# Designing a minibinder for the sulfurtransferase TusD

A protein surface that sets a β-strand beside a helix poses two chemical problems at once. The strand's backbone offers hydrogen bonds only to a partner in the right register, while the surrounding side chains, some oily and some charged, need neighbors that repay the cost of shedding water. The target here, the sulfurtransferase TusD from Alteromonadaceae, presents such a site. All structures and binding effects below are predictions rather than measurements, and they may be mistaken.

Target sequence: MATFGLLVTHAPFEQQHAFTAYRFALSALALGHEIKGVFFYQAGVQNANSYQAGHSDEFNVHQAWVELSAQHGIPLNVCVTAANRRGVINAQDAKDNDRQGFNLTEPFIEVGLGDLVQLSQVSDRVIQF

Starting binder, 63 residues: GKEERLKELDKMLDEAEDEEDDEDDANLIIAADLFSGFTIEELIEFTVEHIKKRREKKRKRRQ

The two are predicted to dock like this:
């Protein structure tokens, strides 16, 4: 049994990187390994955006992360500075900046880069997507 | 072929761990792009085997 952390740096609509990260998580779990958490960074913070519209025949990677977290208790951590710069904001951020709405909700949680360091410390390996 | 790429990856991971000092259980981040052409299951299997080798080395060093 091994433990993995996932570092996701690509948006769900920009190629297959985010989808591949999700598939890695499913396969690792099916093989009896553990996923300690997912850290969304850079463009990857868009995985947390609940407002992204997709075509009806596209796989919804955002919803896939939500379901994975609910089923396995996997933390979904989003870099706060990368998210805010890209318009991915939670209710408190929206209030603090006089915005009319927000698009980042549980189970996604805003964190700092210290949480990526902690993820790498508790995981045998971190795999970057 | 795949066998040659796996040897290259194994060497690269060993070199990265040496740089990070084996005593700290170094925080190794591996880019999935290095496994282009492999299945997800092959990436997992290779990584798990490398982790097992590292754990075995650490157990022997503590004895």
């Amino acid at each position: 049994m091994a433990t993995f952390g996932l570092l996701v740096t690509h948006a769900p609509f920009e190629q297959q990187h985010a989808f591949t990260a999700y598939r890695f998580a499913l396969s690792a779990l099916a093989l009896g390994h553990e996923i300690k958490g997912v850290f969304f960074y850079q463009a990857g913070v868009q995985n947390a955006n609940s407002y992204q519209a997709g075509h009806s025949d596209e796989f919804n990677v955002h919803q896939a992360w939500v379901e994975l977290s609910a089923q396995h208790g996997i933390p979904l951590n989003v870099c706060v500075t990368a998210a805010n710069r890209r318009g991915v904001i939670n209710a408190q951020d929206a209030k603090d900046n006089d915005r009319q709405g927000f698009n980042l909700t549980e189970p996604f949680i805003e964190v700092g880069l210290g949480d990526l360091v902690q993820l790498s410390q508790v995981s045998d390996r971190v795999i970057q997507f | 072929g795949k066998e040659e790429r796996l040897k290259e990856l194994d060497k690269m991971l060993d070199e990265a761990e040496d740089e990070e000092d084996d005593e700290d259980d170094a925080n190794l981040i591996i880019a999935a792009d290095l496994f282009s052409g492999f299945t997800i299951e092959e990436l997992i299997e290779f990584t798990v085997e490398h982790i097992k080798k590292r754990r075995e080395k650490k157990r022997k060093r503590r004895q």

Binder residues 28 to 32, a short strand and its flanking loop positions, pair with the target's backbone at V126 and Q128. The binder's second helix runs across target F24 toward target D124 and R125. Each variant is made from, and compared with, the best design so far, called the template.

## Variant 1: N27Y, D33Q, L43P

In the binder's loops, N27 hydrogen-bonds to target S120 and D33 grazes target H17, while L43 in the second helix rests on target F24. The variant ranks far worse, and no reliable complex is predicted. Proline may disrupt the helix, although its effect is not isolated.

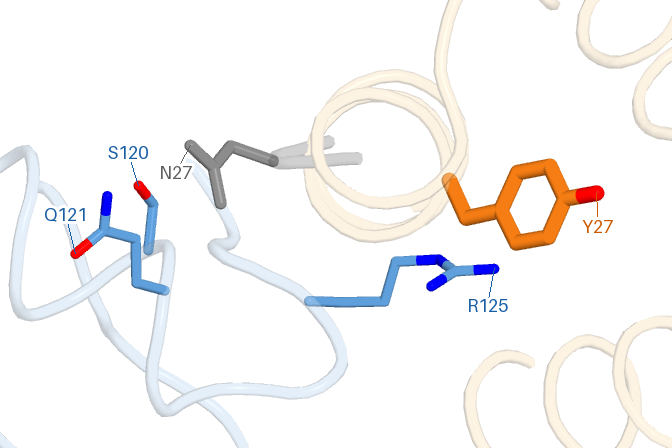
N27Y near target S120, Q121 and R125, with the variant laid onto the earlier pose, the old side chain gray, the new one orange and target residues blue. These views use one predicted model apiece and draw its polar contacts as dashes; the discussion ignores those that don't recur across predictions.

## Variant 2: E17A, D25N, I51T

Binder E17, in the first helix, forms a salt bridge with target R125, and loop residue D25 has no steady partner. I51, in the second helix, lies against target D124 and R125. Predicted binding is reduced. The salt bridge disappears, T51 reaches only target D124, and binder L28 loses its backbone bond to target V126. Threonine may be too small and polar to replace isoleucine here.

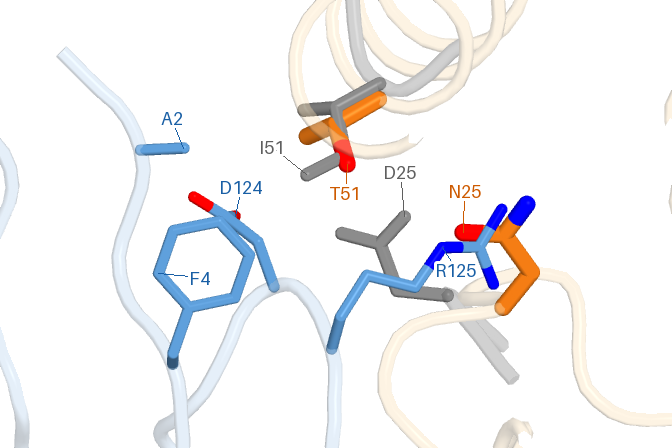
I51T and D25N with target A2, F4, D124 and R125.

## Variant 3: N27Q, I29K, I51M

Binder N27 bonds to target S120, strand residue I29 leans on target V126, and I51 covers target D124 and R125. A large predicted loss follows. The binder cannot be placed with confidence, perhaps because lysine brings a charge into a nonpolar strand contact.

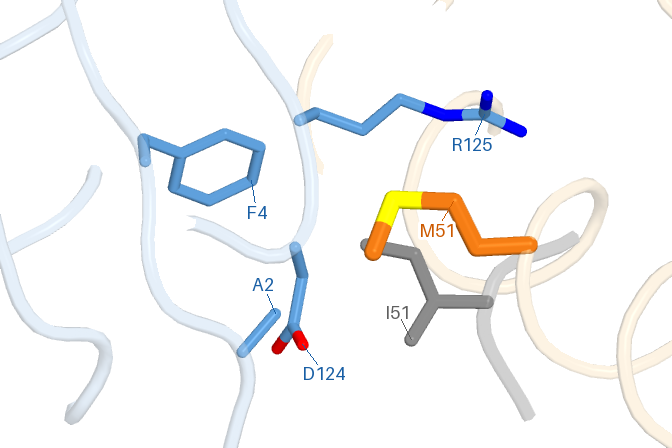
I51M beside target A2, F4, D124 and R125.

## Variant 4: N27S, I30Q, T47W

Besides N27, the partner of target S120, this variant changes binder I30 and T47. I30 lies against target R125 and I127 while its backbone pairs with target V126 and Q128; T47, in the second helix, meets target F4 and R125. It is expected to be a much weaker binder. No dependable pose emerges, and either a polar strand residue or an oversized helix residue could be responsible.

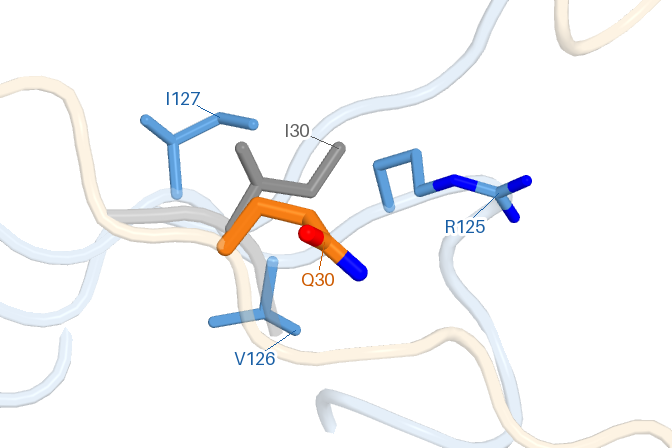
I30Q against target R125, V126 and I127.

## Variant 5: I29K, I30V, A31L

Along the binder's strand, I29 touches target V126, I30 touches target R125 and I127, and A31 brushes target Q128. Predicted binding is sharply reduced, and the complex is again uncertain. I29K is shared with variant 3, which raises suspicion of the lysine without proving its role.

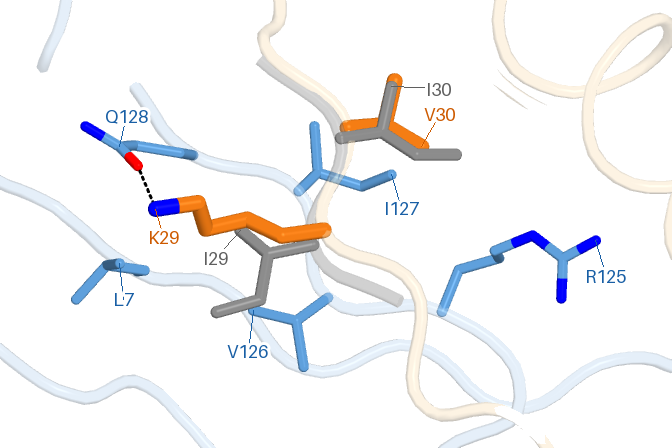
I30V and I29K with target L7 and R125 through Q128.

## Variant 6: E41P, L43F, V48M

On the binder's second helix, E41 hydrogen-bonds to target S27, L43 meets target F24, and V48 meets target H33. This combination ranks worse. F43 additionally reaches target I127 and M48 target A2, but P41 loses its hydrogen bond, binder I40 leaves target T20, and binder H50 no longer bonds to target R125. Proline or the added bulk may unseat the helix.

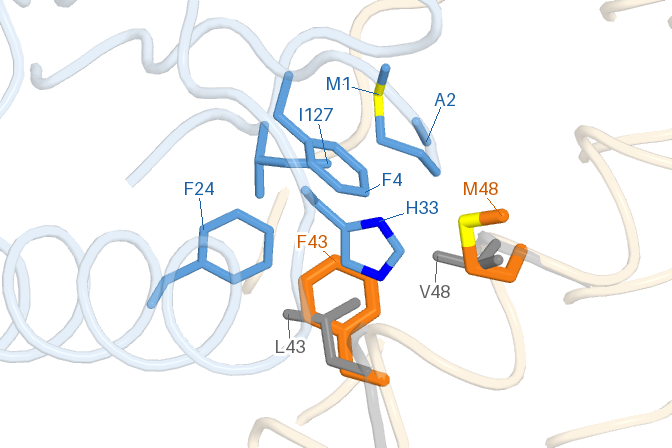
V48M and L43F among target A2, F24, H33 and I127.

## Variant 7: D24G, A26N, A31P

Binder loop residues D24 and A26 make no lasting target contact, and A31 only skims target Q128. Predicted binding is improved, and this variant becomes the template. N26 now lightly touches target S120 and Q121, while P31 still skims target Q128. These contacts explain little. Glycine may ease a turn, or proline may hold the backbone near its bound shape.

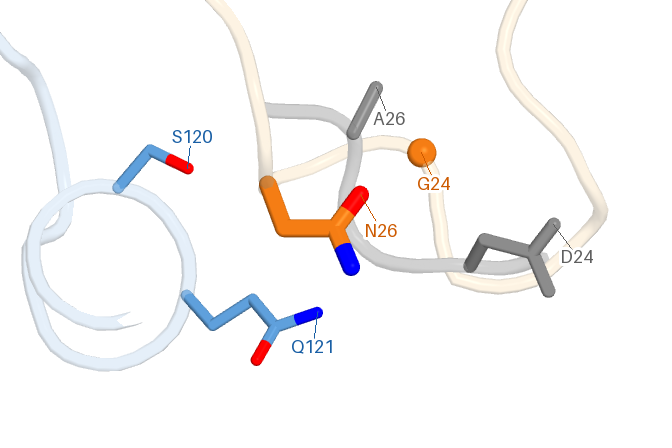
A26N and D24G near target S120 and Q121.

## Variant 8: N27K, A32H, I51Y

Binder N27 bonds to target S120, A32 pairs with the backbone of target Q128 and touches target F129, and I51 sits on target D124 and R125. Predicted binding is essentially unchanged, so the template stays. H32 adds contact with target H17, and Y51 keeps its packing while hydrogen-bonding to target D124. However, K27 loses its hydrogen bond, and binder R55 releases target M1 and D124. The gains and losses plausibly cancel.

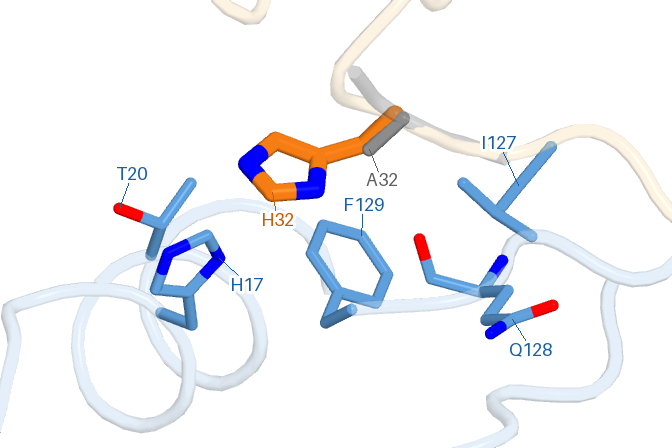
A32H with target H17, Q128 and F129.

## Variant 9: E17A, D22E, D33E

Binder E17 pairs its charge with target R125, D22 in the same helix has no steady partner, and D33 grazes target H17. The result is a predicted gain, and all three substitutions are carried forward. None of the new residues holds the target, but the backbone of binder N26 now bonds to target S120, perhaps through a loop adjustment. The salt bridge appears dispensable, which points toward I51T or D25N as the cost in variant 2.

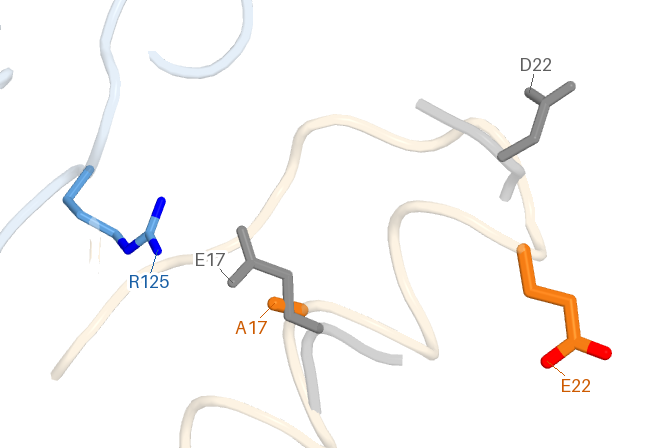
E17A and D22E with target R125.

## Variant 10: N26H, L28Q, L43F

Binder N26 bonds through its backbone to target S120, L28 lies along target R125, and L43 rests on target F24. The variant is expected to be a weaker binder. H26 loses contact, and Q28 makes a backbone bond to target V126 but gives up the packing. F43 reaches target I127 while binder I40 leaves target T20, just as in variant 6, suggesting that the ring nudges the helix.

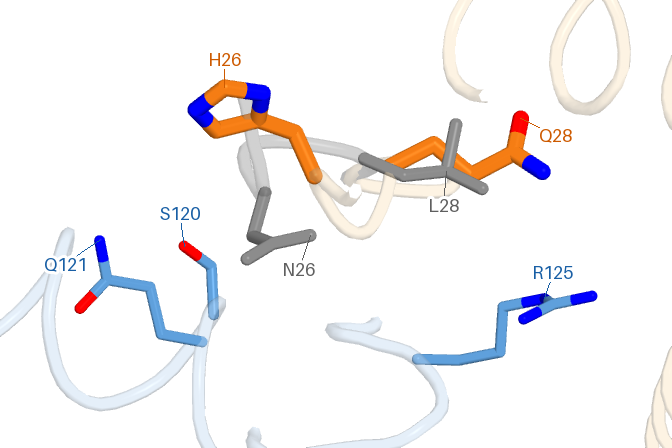
L28Q and N26H near target S120, Q121 and R125.

## Variant 11: P31S, I51D, R55T

Binder P31 brushes target Q128, and I51 covers target F4, D124 and R125. Farther along the helix, R55 bonds to the backbone of target M1 and forms a salt bridge with target D124. Predicted binding is reduced. D51 gains a salt bridge to target R125, but the packing there vanishes and T55 holds nothing. A new charge pair probably cannot repay those losses.

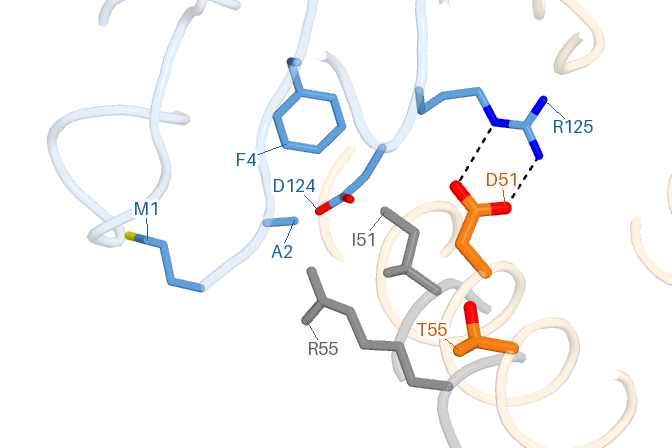
I51D and R55T with target M1, F4, D124 and R125.

## Variant 12: I30E, P31I, R54L

Binder I30 nestles against target R125 and I127, P31 skims target Q128, and helix residue R54 just reaches target R125. This set ranks far worse. Yet E30 keeps the packing and backbone bonds and adds a salt bridge to target R125, while I31 settles on target Q128. One likely cost is stripping water from a carboxylate, which contacts alone do not reveal.

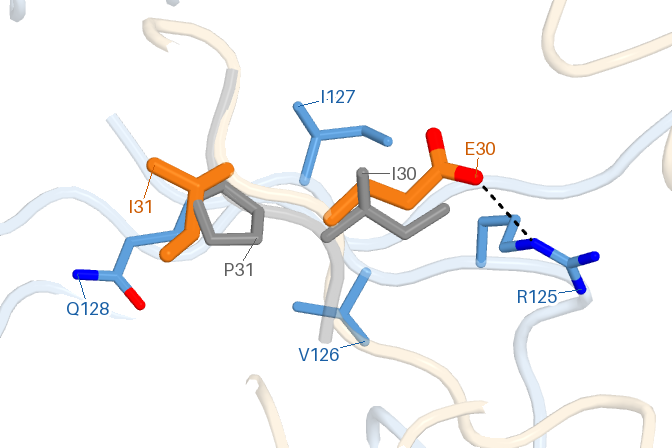
I30E and P31I along target R125 through Q128.

## Variant 13: N26M, A32T, I51V

The backbone of binder N26 bonds to target S120, A32 meets target Q128 and F129, and I51 spans target F4, D124 and R125. The outcome is a predicted loss. M26 disengages and V51 falls short of target F4, although binder T32 and N27 gain hydrogen bonds. Losing the asparagine or shortening the isoleucine may outweigh those additions.

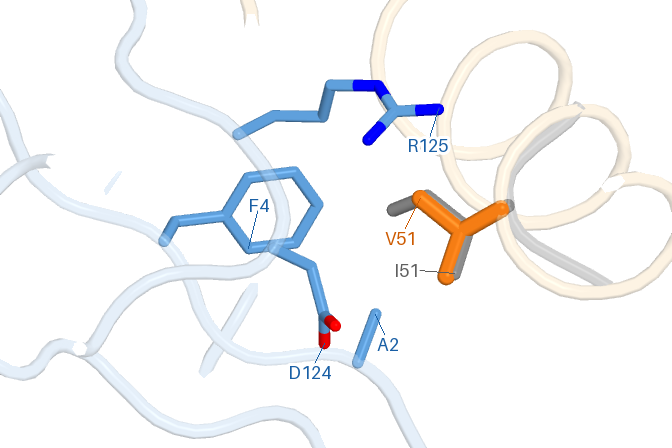
I51V beside target A2, F4, D124 and R125.

## Variant 14: I30Y, P31N, V48K

Binder I30 contacts target R125 and I127, P31 grazes target Q128, and V48 fits against target F4 and H33. Predicted binding is greatly reduced. Y30 adds a hydrogen bond to target R125, but K48 loses target F4, and binder N26, H50 and R55 all lose hydrogen bonds. A bulky ring on the strand and a charge at a nonpolar helix position could each disturb the fit.

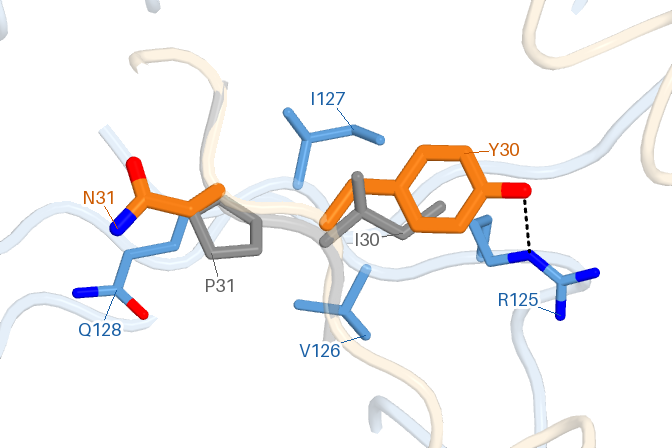
I30Y and P31N along target R125 through Q128.

## Variant 15: N27T, T47W, V48I

Binder N27 lightly touches target V117 and S120, T47 meets target F4 and R125, and V48 meets target F4 and H33. A much weaker binder is expected. W47 extends to target I127, which binder I30 no longer touches, and binder I40 loses target F24. Tryptophan seems to crowd out existing packing, consistent with variant 4.

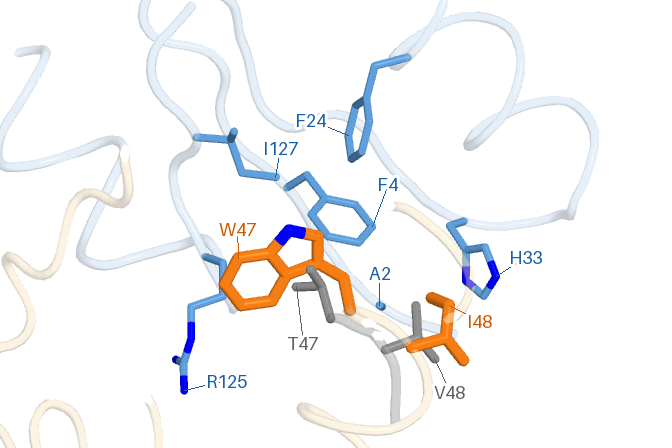
T47W and V48I among target F4, F24, H33, R125 and I127.

## Variant 16: L9I, E19A, E23L

L9, E19 and E23 lie in the binder's first helix, and none steadily touches the target. The variant ranks better and becomes the template. The new residues make no steady contact either, so the interface does not explain the gain. Better helix stability or less repulsion within this acidic stretch might contribute.

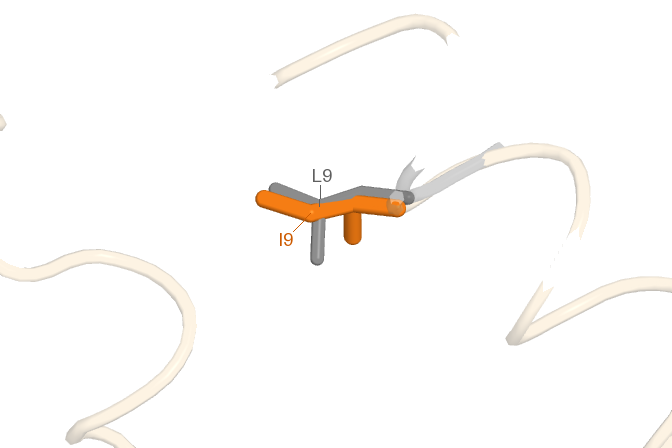
L9I, with no target residue close enough to be drawn.

## Variant 17: L28W, E33Y, V48L

Binder L28 lies on target R125 and pairs with target V126, E33 brushes target H17, and V48 touches target F4 and H33. The predicted loss is large. W28 keeps its contacts, but Y33 has no steady partner, L48 loses target F4, and binder N26, H50 and R55 lose hydrogen bonds. The resemblance to variant 14 suggests that longer side chains fit position 48 poorly.

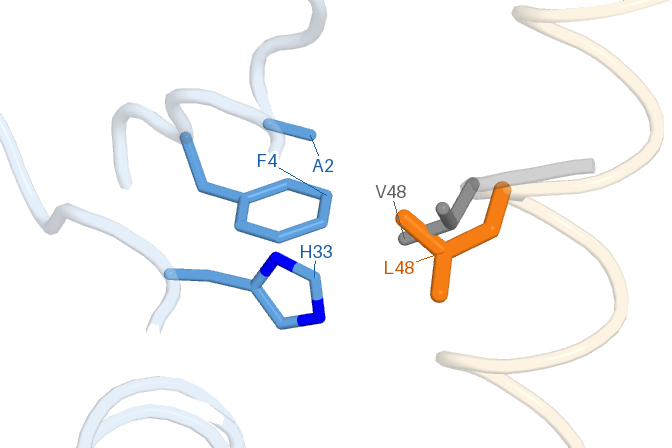
V48L beside target A2, F4 and H33.

## Variant 18: E33S, I40L, V48N

Binder E33 skims target H17, I40 sits against target T20, R23 and F24, and V48 contacts target F4 and H33. The variant ranks far worse. L40 now lies on target F24, S27, A28 and L31, N48 trades its packing for a hydrogen bond to target R125, and binder I44 reaches target F4 and H33. The helix appears to have slid, possibly because of the changed shape at 40 or the polarity at 48.

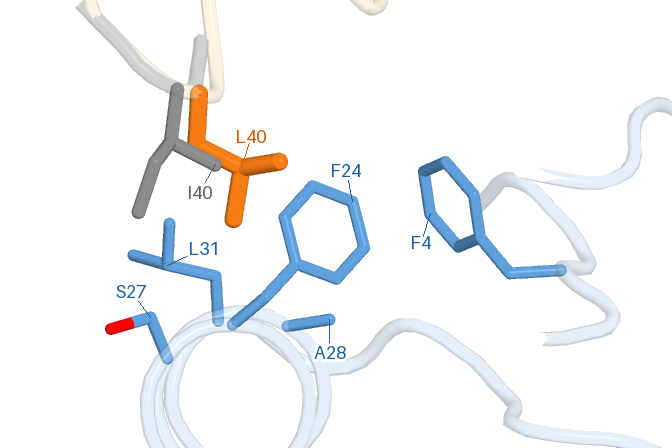
I40L with target F24, S27, A28 and L31, with the old binder laid onto the new pose.

## Variant 19: N26Q, I29Y, I30W

Binder N26 bonds to the backbone of target S123, I29 touches target L7 and V126, and I30 touches target R125 and I127. Predicted binding is much reduced. Both aromatic residues keep the strand contacts, and Y29 adds target L116. However, Q26 disengages, binder L28 and H50 lose side-chain interactions with target R125, and binder V48 leaves target F4. Extra bulk on the strand probably displaces its neighbors.

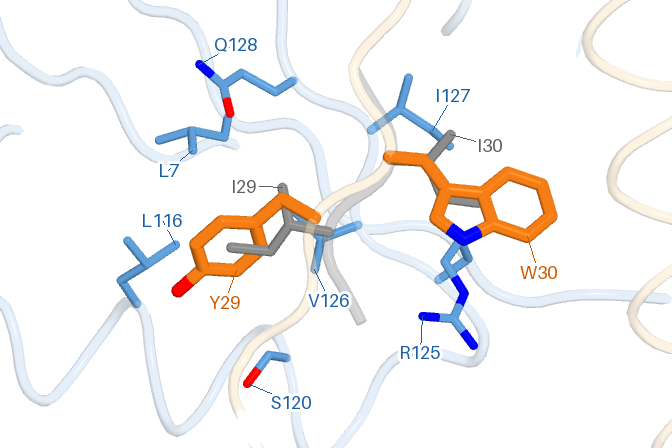
I30W and I29Y with target L7, L116, R125, V126 and I127.

## The final design and what TusD asks of a binder

Variant 16 is the best design overall. It ranks far better than the start and has a confidently predicted interface. It carries L9I, E17A, E19A, D22E, E23L, D24G, A26N, A31P and D33E.

Final sequence: GKEERLKEIDKMLDEAADAEDELGDNNLIIPAELFSGFTIEELIEFTVEHIKKRREKKRKRRQ

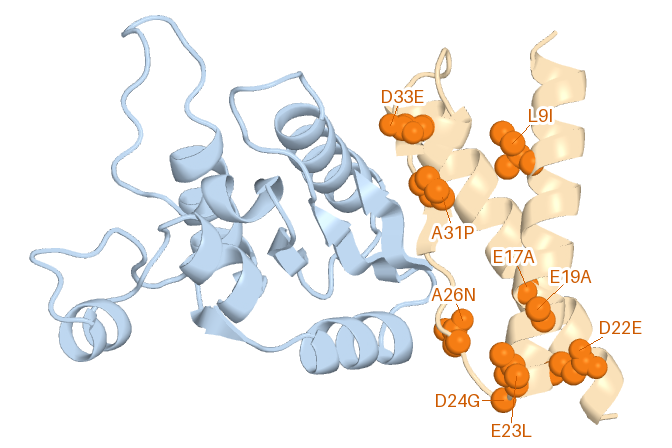
The final complex, with the target pale blue, the binder pale orange and side chains that differ from the start as orange spheres.

The predictions favor a binder whose residues 28, 30 and 32 pair backbones with target V126 and Q128, supported by medium-sized aliphatic side chains. Binder L28 lies along target R125, I29 covers target L7 and V126, and I30 covers target R125 and I127. That arginine seems most useful as a packing surface, since variants offering it an acid from position 30 or 51 rank worse despite the salt bridge.

On the second helix, they favor keeping binder I40, L43 and I44 around target F24, compact T47 and V48 against target F4, and enough nonpolar bulk at 51 to cover target D124 and R125. Polar binder residues line the margins: N26 and N27 at target S123 and S120, E41 at target S27, H50 at target R125, and R55 at target D124.

The predictions argue against charges or large rings at binder positions 29 and 30, proline in the second helix, phenylalanine at 43, tryptophan at 47, larger or polar residues at 48, and smaller ones at 51. These are inferences, because the substitutions come in groups. The predicted gains come from variants that leave the packed core intact and alter its surroundings: the first helix, the loops and the lightly engaged position 31.